Designing a minibinder against an acylphosphatase

The surface this binder covers is made of two helices and the neighbouring loops of an acylphosphatase from Methanomicrobia. Leucines and a tyrosine form a hydrophobic patch there, bordered by charged and polar side chains.

The target sequence is: MPTFISFQLKYSAYMKRLTLIVSGDVQRAGYRDRVIELGRNLGLSGYASNLADGRVRVVAEGKEEKLELLREYADIRNALINVERIESSFSEATGEFSGFFKLVSEGETDERR

The starting binder, 82 residues long, is: QEEAEEEAAEEIDDDDIPYLAAVFRTLNQEALEYISNGREMTKEDIKEVLKKLGEQLLADGVSEEQVKRIIKFAAKFFLKNQ

The binder meets this surface mainly with its first and third helices. All structures and binding outcomes here are predictions from computer models of the complex, not measurements. Each mutant is made from, and compared with, the best design so far, called the parent sequence.

Is complex formation predicted to be favoured or disfavoured by A31S? Ala31, in the binder's first helix, rests against the target's Arg77. The answer is neither: the mutant fares about the same, and the parent sequence stays. Serine makes a hydrogen bond to the backbone of Arg77, which may just repay the cost of taking its hydroxyl out of water.

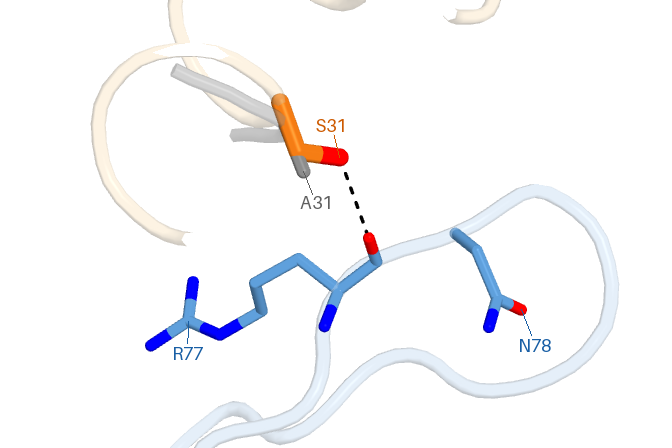
A31S beside the target's Arg77 and Asn78, with the old side chain gray, the new one orange and target residues blue. These views use one predicted model apiece and draw its polar contacts as dashes; a bond that most other predictions lack is treated as absent in the text.

Is the E40Q mutant predicted to strengthen or weaken binding? Glu40 lies in a binder loop and touches the target's Ala79. The mutation is predicted to strengthen binding, and it joins the parent sequence. Gln40 lies against both Asn78 and Ala79 and hydrogen bonds to the Ala79 backbone. The backbones of the binder's Lys80 and Asn81 also gain hydrogen bonds to the target's Arg34 and Asn78, respectively. A neutral amide probably suits this loop because it can donate a hydrogen bond and is easier to bury than a carboxylate.

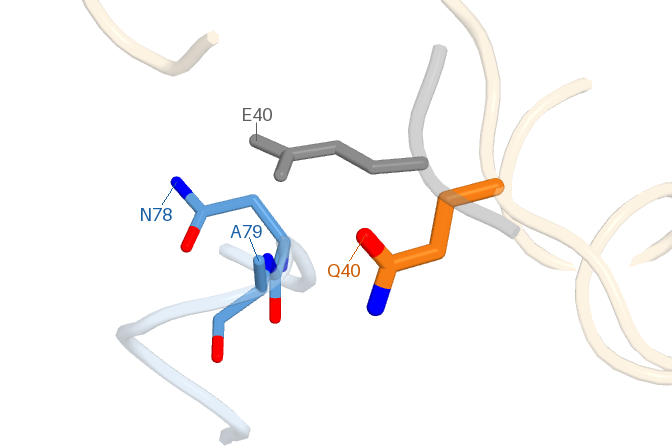
E40Q with the target's Asn78 and Ala79.

Is predicted binding worse or better with F77K? Phe77, in the binder's third helix, nestles among the target's Glu37, Leu38, Asn41 and Tyr73, and its backbone hydrogen bonds to Tyr73. It is far worse. The binder shifts, leaving Lys77 just grazing the target's Ser98, and the binder's Asn28, Gln40 and Phe73 each lose a contact. A flexible, charged chain is probably a poor substitute for a ring in this partly hydrophobic site.

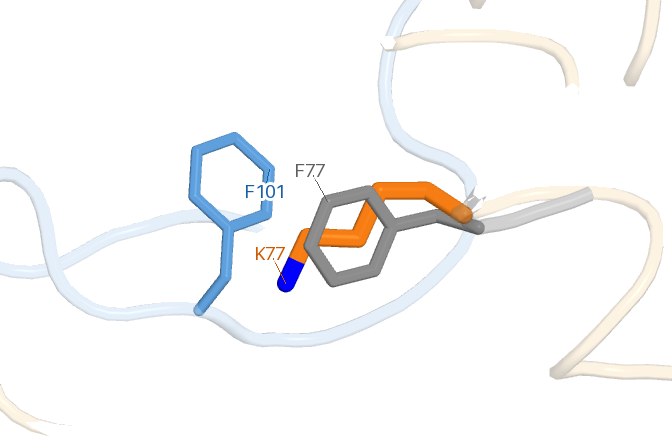
F77K near the target's Phe101, with the parent binder overlaid on the mutant's pose.

Do the models favour or disfavour the complex with D14Q and F77A together? Asp14, in the binder's first helix, forms salt bridges with the target's Lys63 and Lys66, while Phe77 occupies the site just described. They strongly disfavour it, and the binder again shifts. Gln14 trades the salt bridges for a hydrogen bond to the target's Glu65, and Ala77 keeps only the contacts with Tyr73. Losing the ring is a plausible cause, although the lost charge may matter too.

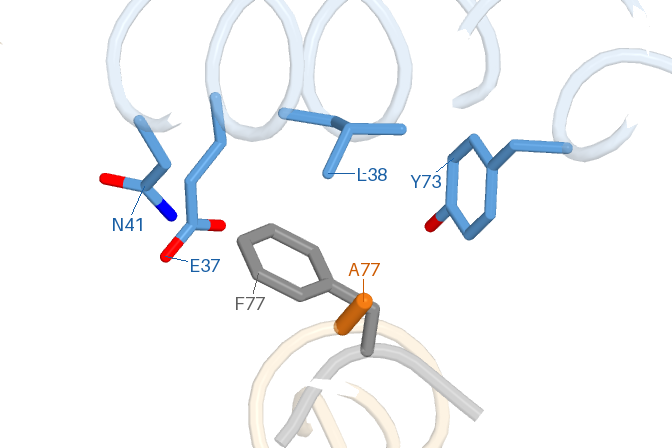
F77A with the target's Glu37, Leu38, Asn41 and Tyr73.

Should F24Y with N81F strengthen or weaken predicted binding? Phe24, in the binder's first helix, sits on the target's Leu38, Leu69 and Tyr73. Asn81, near the binder's end, hydrogen bonds to the target's Arg34, Tyr73 and Asn78 and touches Ile76. The pair is predicted to weaken binding greatly. Tyr24 keeps the old contacts and adds Glu72, but Phe81 holds on to Arg34 alone. The lost polar network or a hydroxyl on the hydrophobic patch could be responsible.

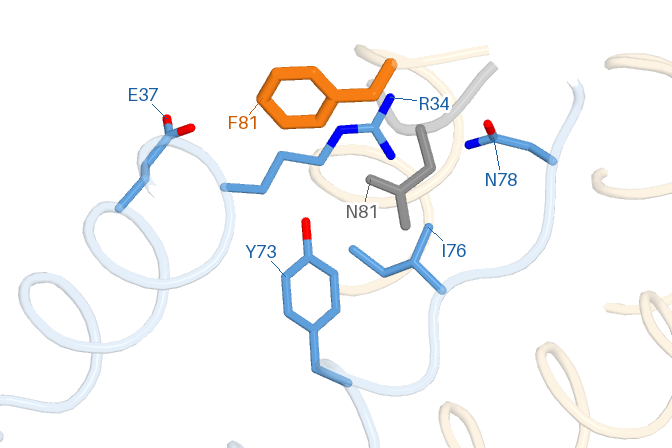
N81F with the target's Arg34, Glu37, Tyr73, Ile76 and Asn78.

Is modelled binding worse or better with R25Q? Arg25, in the binder's first helix, lies along the target's Glu72 and forms a salt bridge with it in the starting design. It is much worse, and the binder can no longer be placed reliably. Glutamine is shorter and uncharged, which suggests that arginine's reach and positive charge matter beside this glutamate.

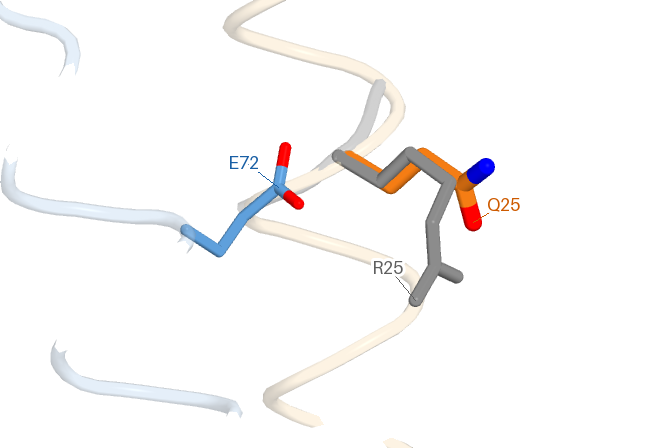
R25Q and the target's Glu72, overlaid on the parent's pose.

Is the predicted complex favoured or disfavoured by F24Y with K80M? Phe24 covers the hydrophobic patch, and the binder's Lys80, just past the third helix, pairs with the target's Glu37 and bonds to Arg34 through its backbone. The complex is heavily disfavoured. Tyr24 loses Leu38, and Met80 leans on Arg34 while the binder's Lys76 takes over the salt bridge to Glu37. Both mutants carrying Tyr24 fare badly, which casts suspicion on the hydroxyl, but neither tests it alone.

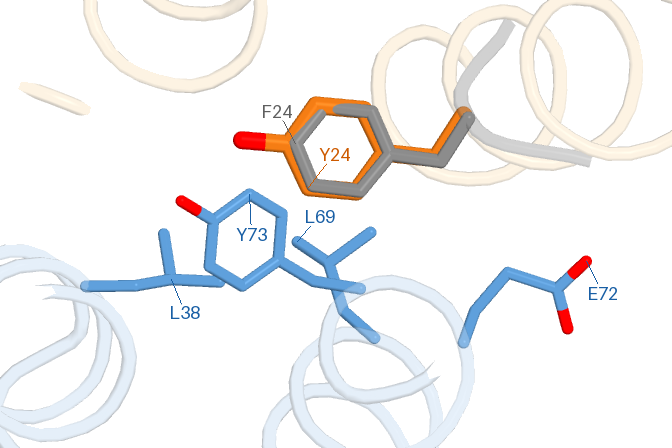
F24Y with the target's Leu38, Leu69, Glu72 and Tyr73.

Is L20Y expected to strengthen or weaken binding? Leu20, in the binder's first helix, meets the target's Leu69. It is expected to weaken binding sharply, and no dependable arrangement of the two proteins emerges. Two leucines make a compact hydrophobic contact, and tyrosine is probably too bulky or too polar for it.

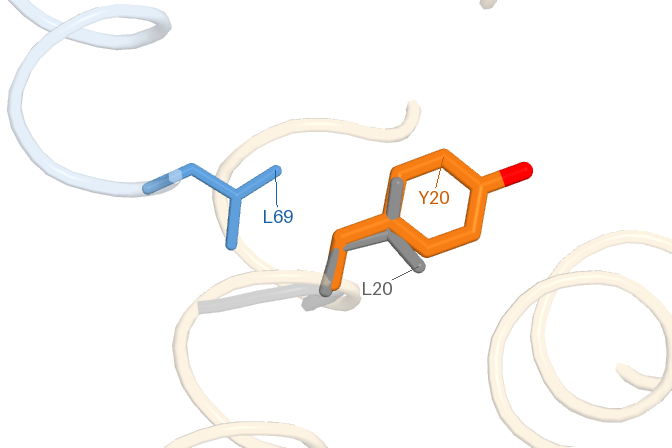
L20Y and the target's Leu69, overlaid on the parent's pose.

Is binding predicted to be worse or better with I35V and D60L? Ile35, in the binder's first helix, touches the target's Arg77, while Asp60, in the second helix, has no lasting contact with the target. Better, and both mutations enter the parent sequence. Val35 only brushes Arg77, and Leu60 makes no lasting contact either. The binder's Arg25 regains its salt bridge to Glu72, and its Asn28 gains hydrogen bonds to the backbones of Tyr73 and Asp75 while losing one to Glu72. The first helix may settle more comfortably, but the mutated residues' own contacts do not explain the gain, and neither can be credited alone.

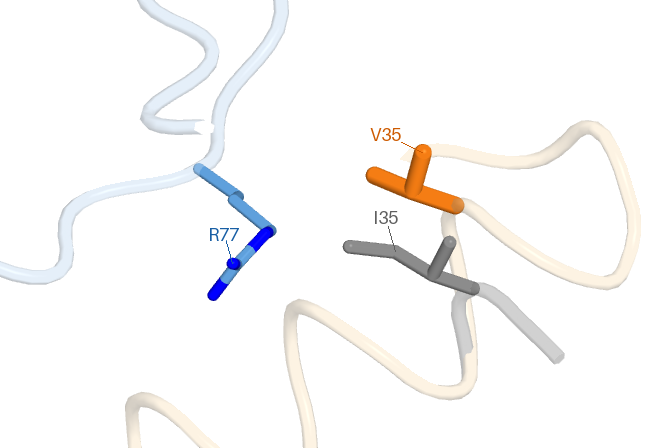
I35V beside the target's Arg77.

Does N28R favour or disfavour the modelled complex? Asn28, in the binder's first helix, hydrogen bonds to the target's backbone at Glu72, Tyr73 and Asp75. It disfavours the complex markedly, leaving the binder's position uncertain. A short amide can tuck in where a target helix ends and its backbone groups are exposed, whereas arginine is probably too long.

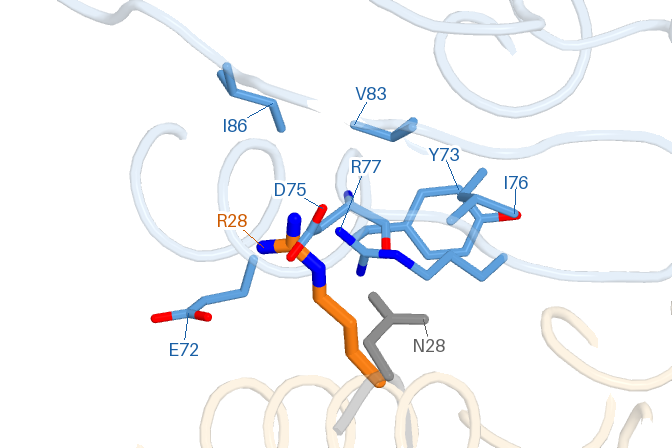
N28R overlaid on the parent's pose, with target residues including Glu72, Tyr73, Asp75, Ile76 and Arg77.

Are L20V and R25N together predicted to strengthen or weaken binding? The binder's Leu20 touches the target's Leu69, and Arg25 is paired with Glu72. They are predicted to weaken it severely, with no trustworthy model of the complex. Valine may fall short of Leu69, and asparagine cannot form the salt bridge. Either loss might be enough.

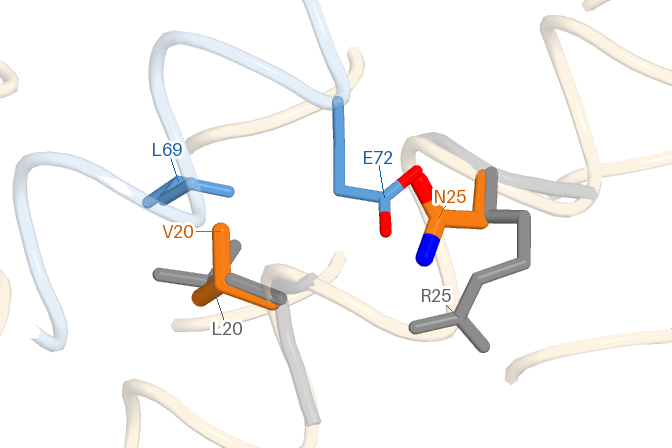
R25N and L20V with the target's Leu69 and Glu72, overlaid on the parent's pose.

Is computed binding worse or better with A9D and A31F? Ala9, in a loop near the binder's start, makes no persistent target contact, and Ala31 rests on the target's Arg77. It is far worse, and the binder finds no clear placement. Since little serine is tolerated at position 31, crowding by phenylalanine is a reasonable guess, though the added charge at position 9 cannot be ruled out.

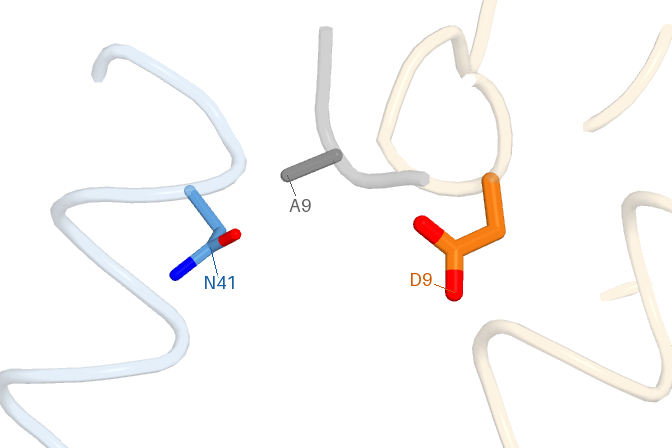
A9D and the target's Asn41, overlaid on the parent's pose.

Is the complex predicted to be favoured or disfavoured by R25H, which replaces the binder arginine paired with the target's Glu72? It is strongly disfavoured, and how the two proteins would meet is unclear. Histidine is shorter and mostly neutral at ordinary pH, so like glutamine and asparagine it probably cannot give Glu72 a positive partner.

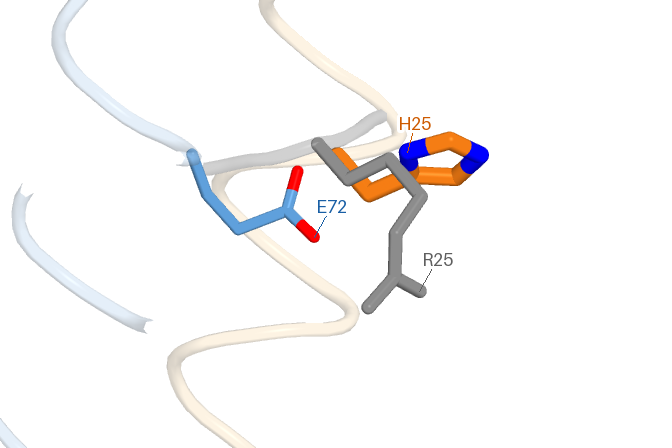
R25H and the target's Glu72, overlaid on the parent's pose.

Would I17N with L32D strengthen or weaken binding in the models? Both sit in the binder's first helix, Ile17 against the target's Glu65, Lys66 and Leu69, and Leu32 against Arg77. They weaken predicted binding greatly, and no convincing complex forms. Aspartate might seem a good match for arginine, but both mutations remove hydrophobic surface and bring in poor helix formers. Their likely costs cannot be separated.

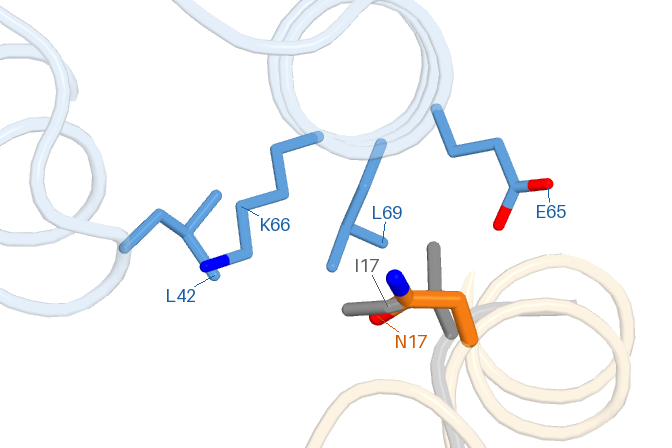
I17N with the target's Leu42, Glu65, Lys66 and Leu69, overlaid on the parent's pose.

Is predicted binding worse or better with F77G and K80E? The binder's Phe77 fills its site beside the target's Leu38 and Tyr73, and Lys80 forms a salt bridge with Glu37. It is much worse, with no reliable placement of the binder. Glycine removes the ring and may loosen the helix, while glutamate would face a like charge, so both could contribute.

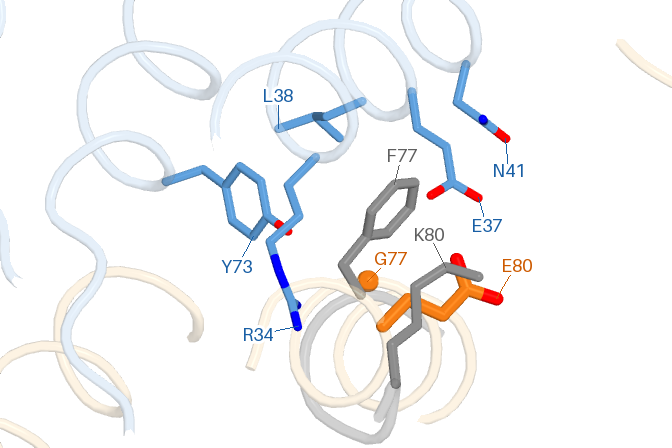
F77G and K80E with the target's Arg34, Glu37, Leu38, Asn41 and Tyr73, overlaid on the parent's pose.

Do the predictions favour or disfavour A31P, at the binder alanine resting on the target's Arg77? They disfavour it by a wide margin. Pro31 hardly reaches Arg77. Proline lacks the backbone hydrogen that a helix needs, so it probably distorts the helix carrying much of the interface.

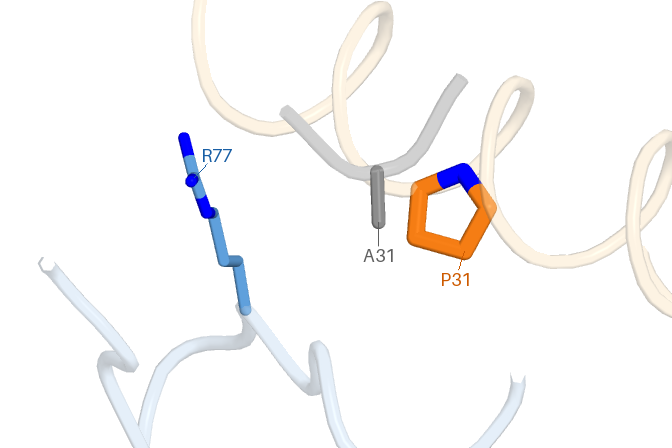
A31P beside the target's Arg77.

Is the mutant with A21L and F24L predicted to strengthen or weaken binding? In the binder's first helix, Ala21 just grazes the target's Leu69 and Glu72, and Phe24 spans Leu38, Leu69 and Tyr73. It is predicted to weaken binding drastically, and the binder's position becomes doubtful. Leu21 may crowd a narrow gap, and Leu24 may cover the patch less fully than a ring does, but neither is tested separately.

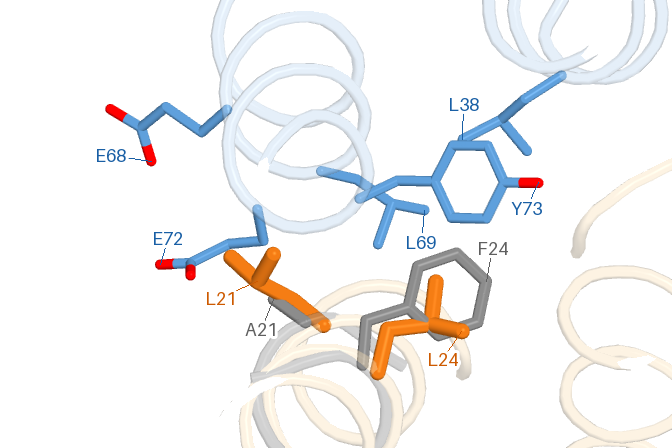
F24L and A21L with the target's Leu38, Glu68, Leu69, Glu72 and Tyr73, overlaid on the parent's pose.

The best design overall carries I35V, E40Q and D60L. It is predicted to bind far better than the starting binder, and its interface is modelled with confidence.

Its sequence is: QEEAEEEAAEEIDDDDIPYLAAVFRTLNQEALEYVSNGRQMTKEDIKEVLKKLGEQLLALGVSEEQVKRIIKFAAKFFLKNQ

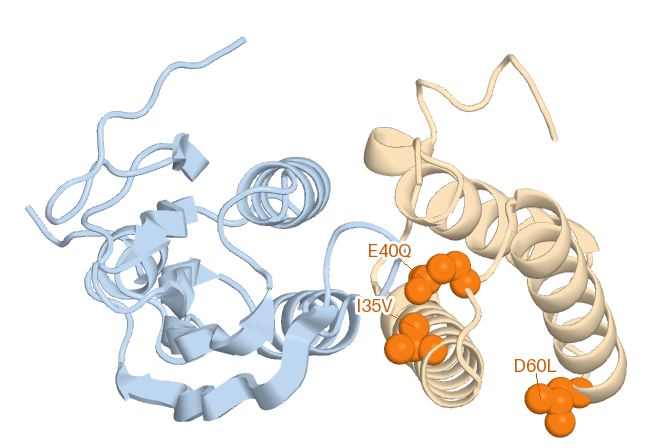
The final complex, with the target pale blue, the binder pale orange and the side chains that differ from the start as orange spheres.

What, then, does this target want from a binder? The predictions favour hydrophobic cover for its Leu38, Leu69 and Tyr73, supplied by the binder's Phe24, Phe77, Leu20 and Ile17. The binder's Phe73 and Phe78 add to this cover but are never varied. Around it, the models favour opposite charges: the binder's Arg25 against the target's Glu72 and, on weaker evidence from double mutants, Lys80 against Glu37 and Asp14 against Lys63 and Lys66. Neutral amides at binder positions 28 and 40 suit the target's exposed backbone, and position 31 takes a small residue, alanine or serine.

The predictions argue against replacing the ring at binder position 77, removing the charge at 25, putting tyrosine at 20 or arginine at 28, and placing proline at 31. Less certainly, they also discourage tyrosine or leucine at 24 and bulk at 21, 31 or 81.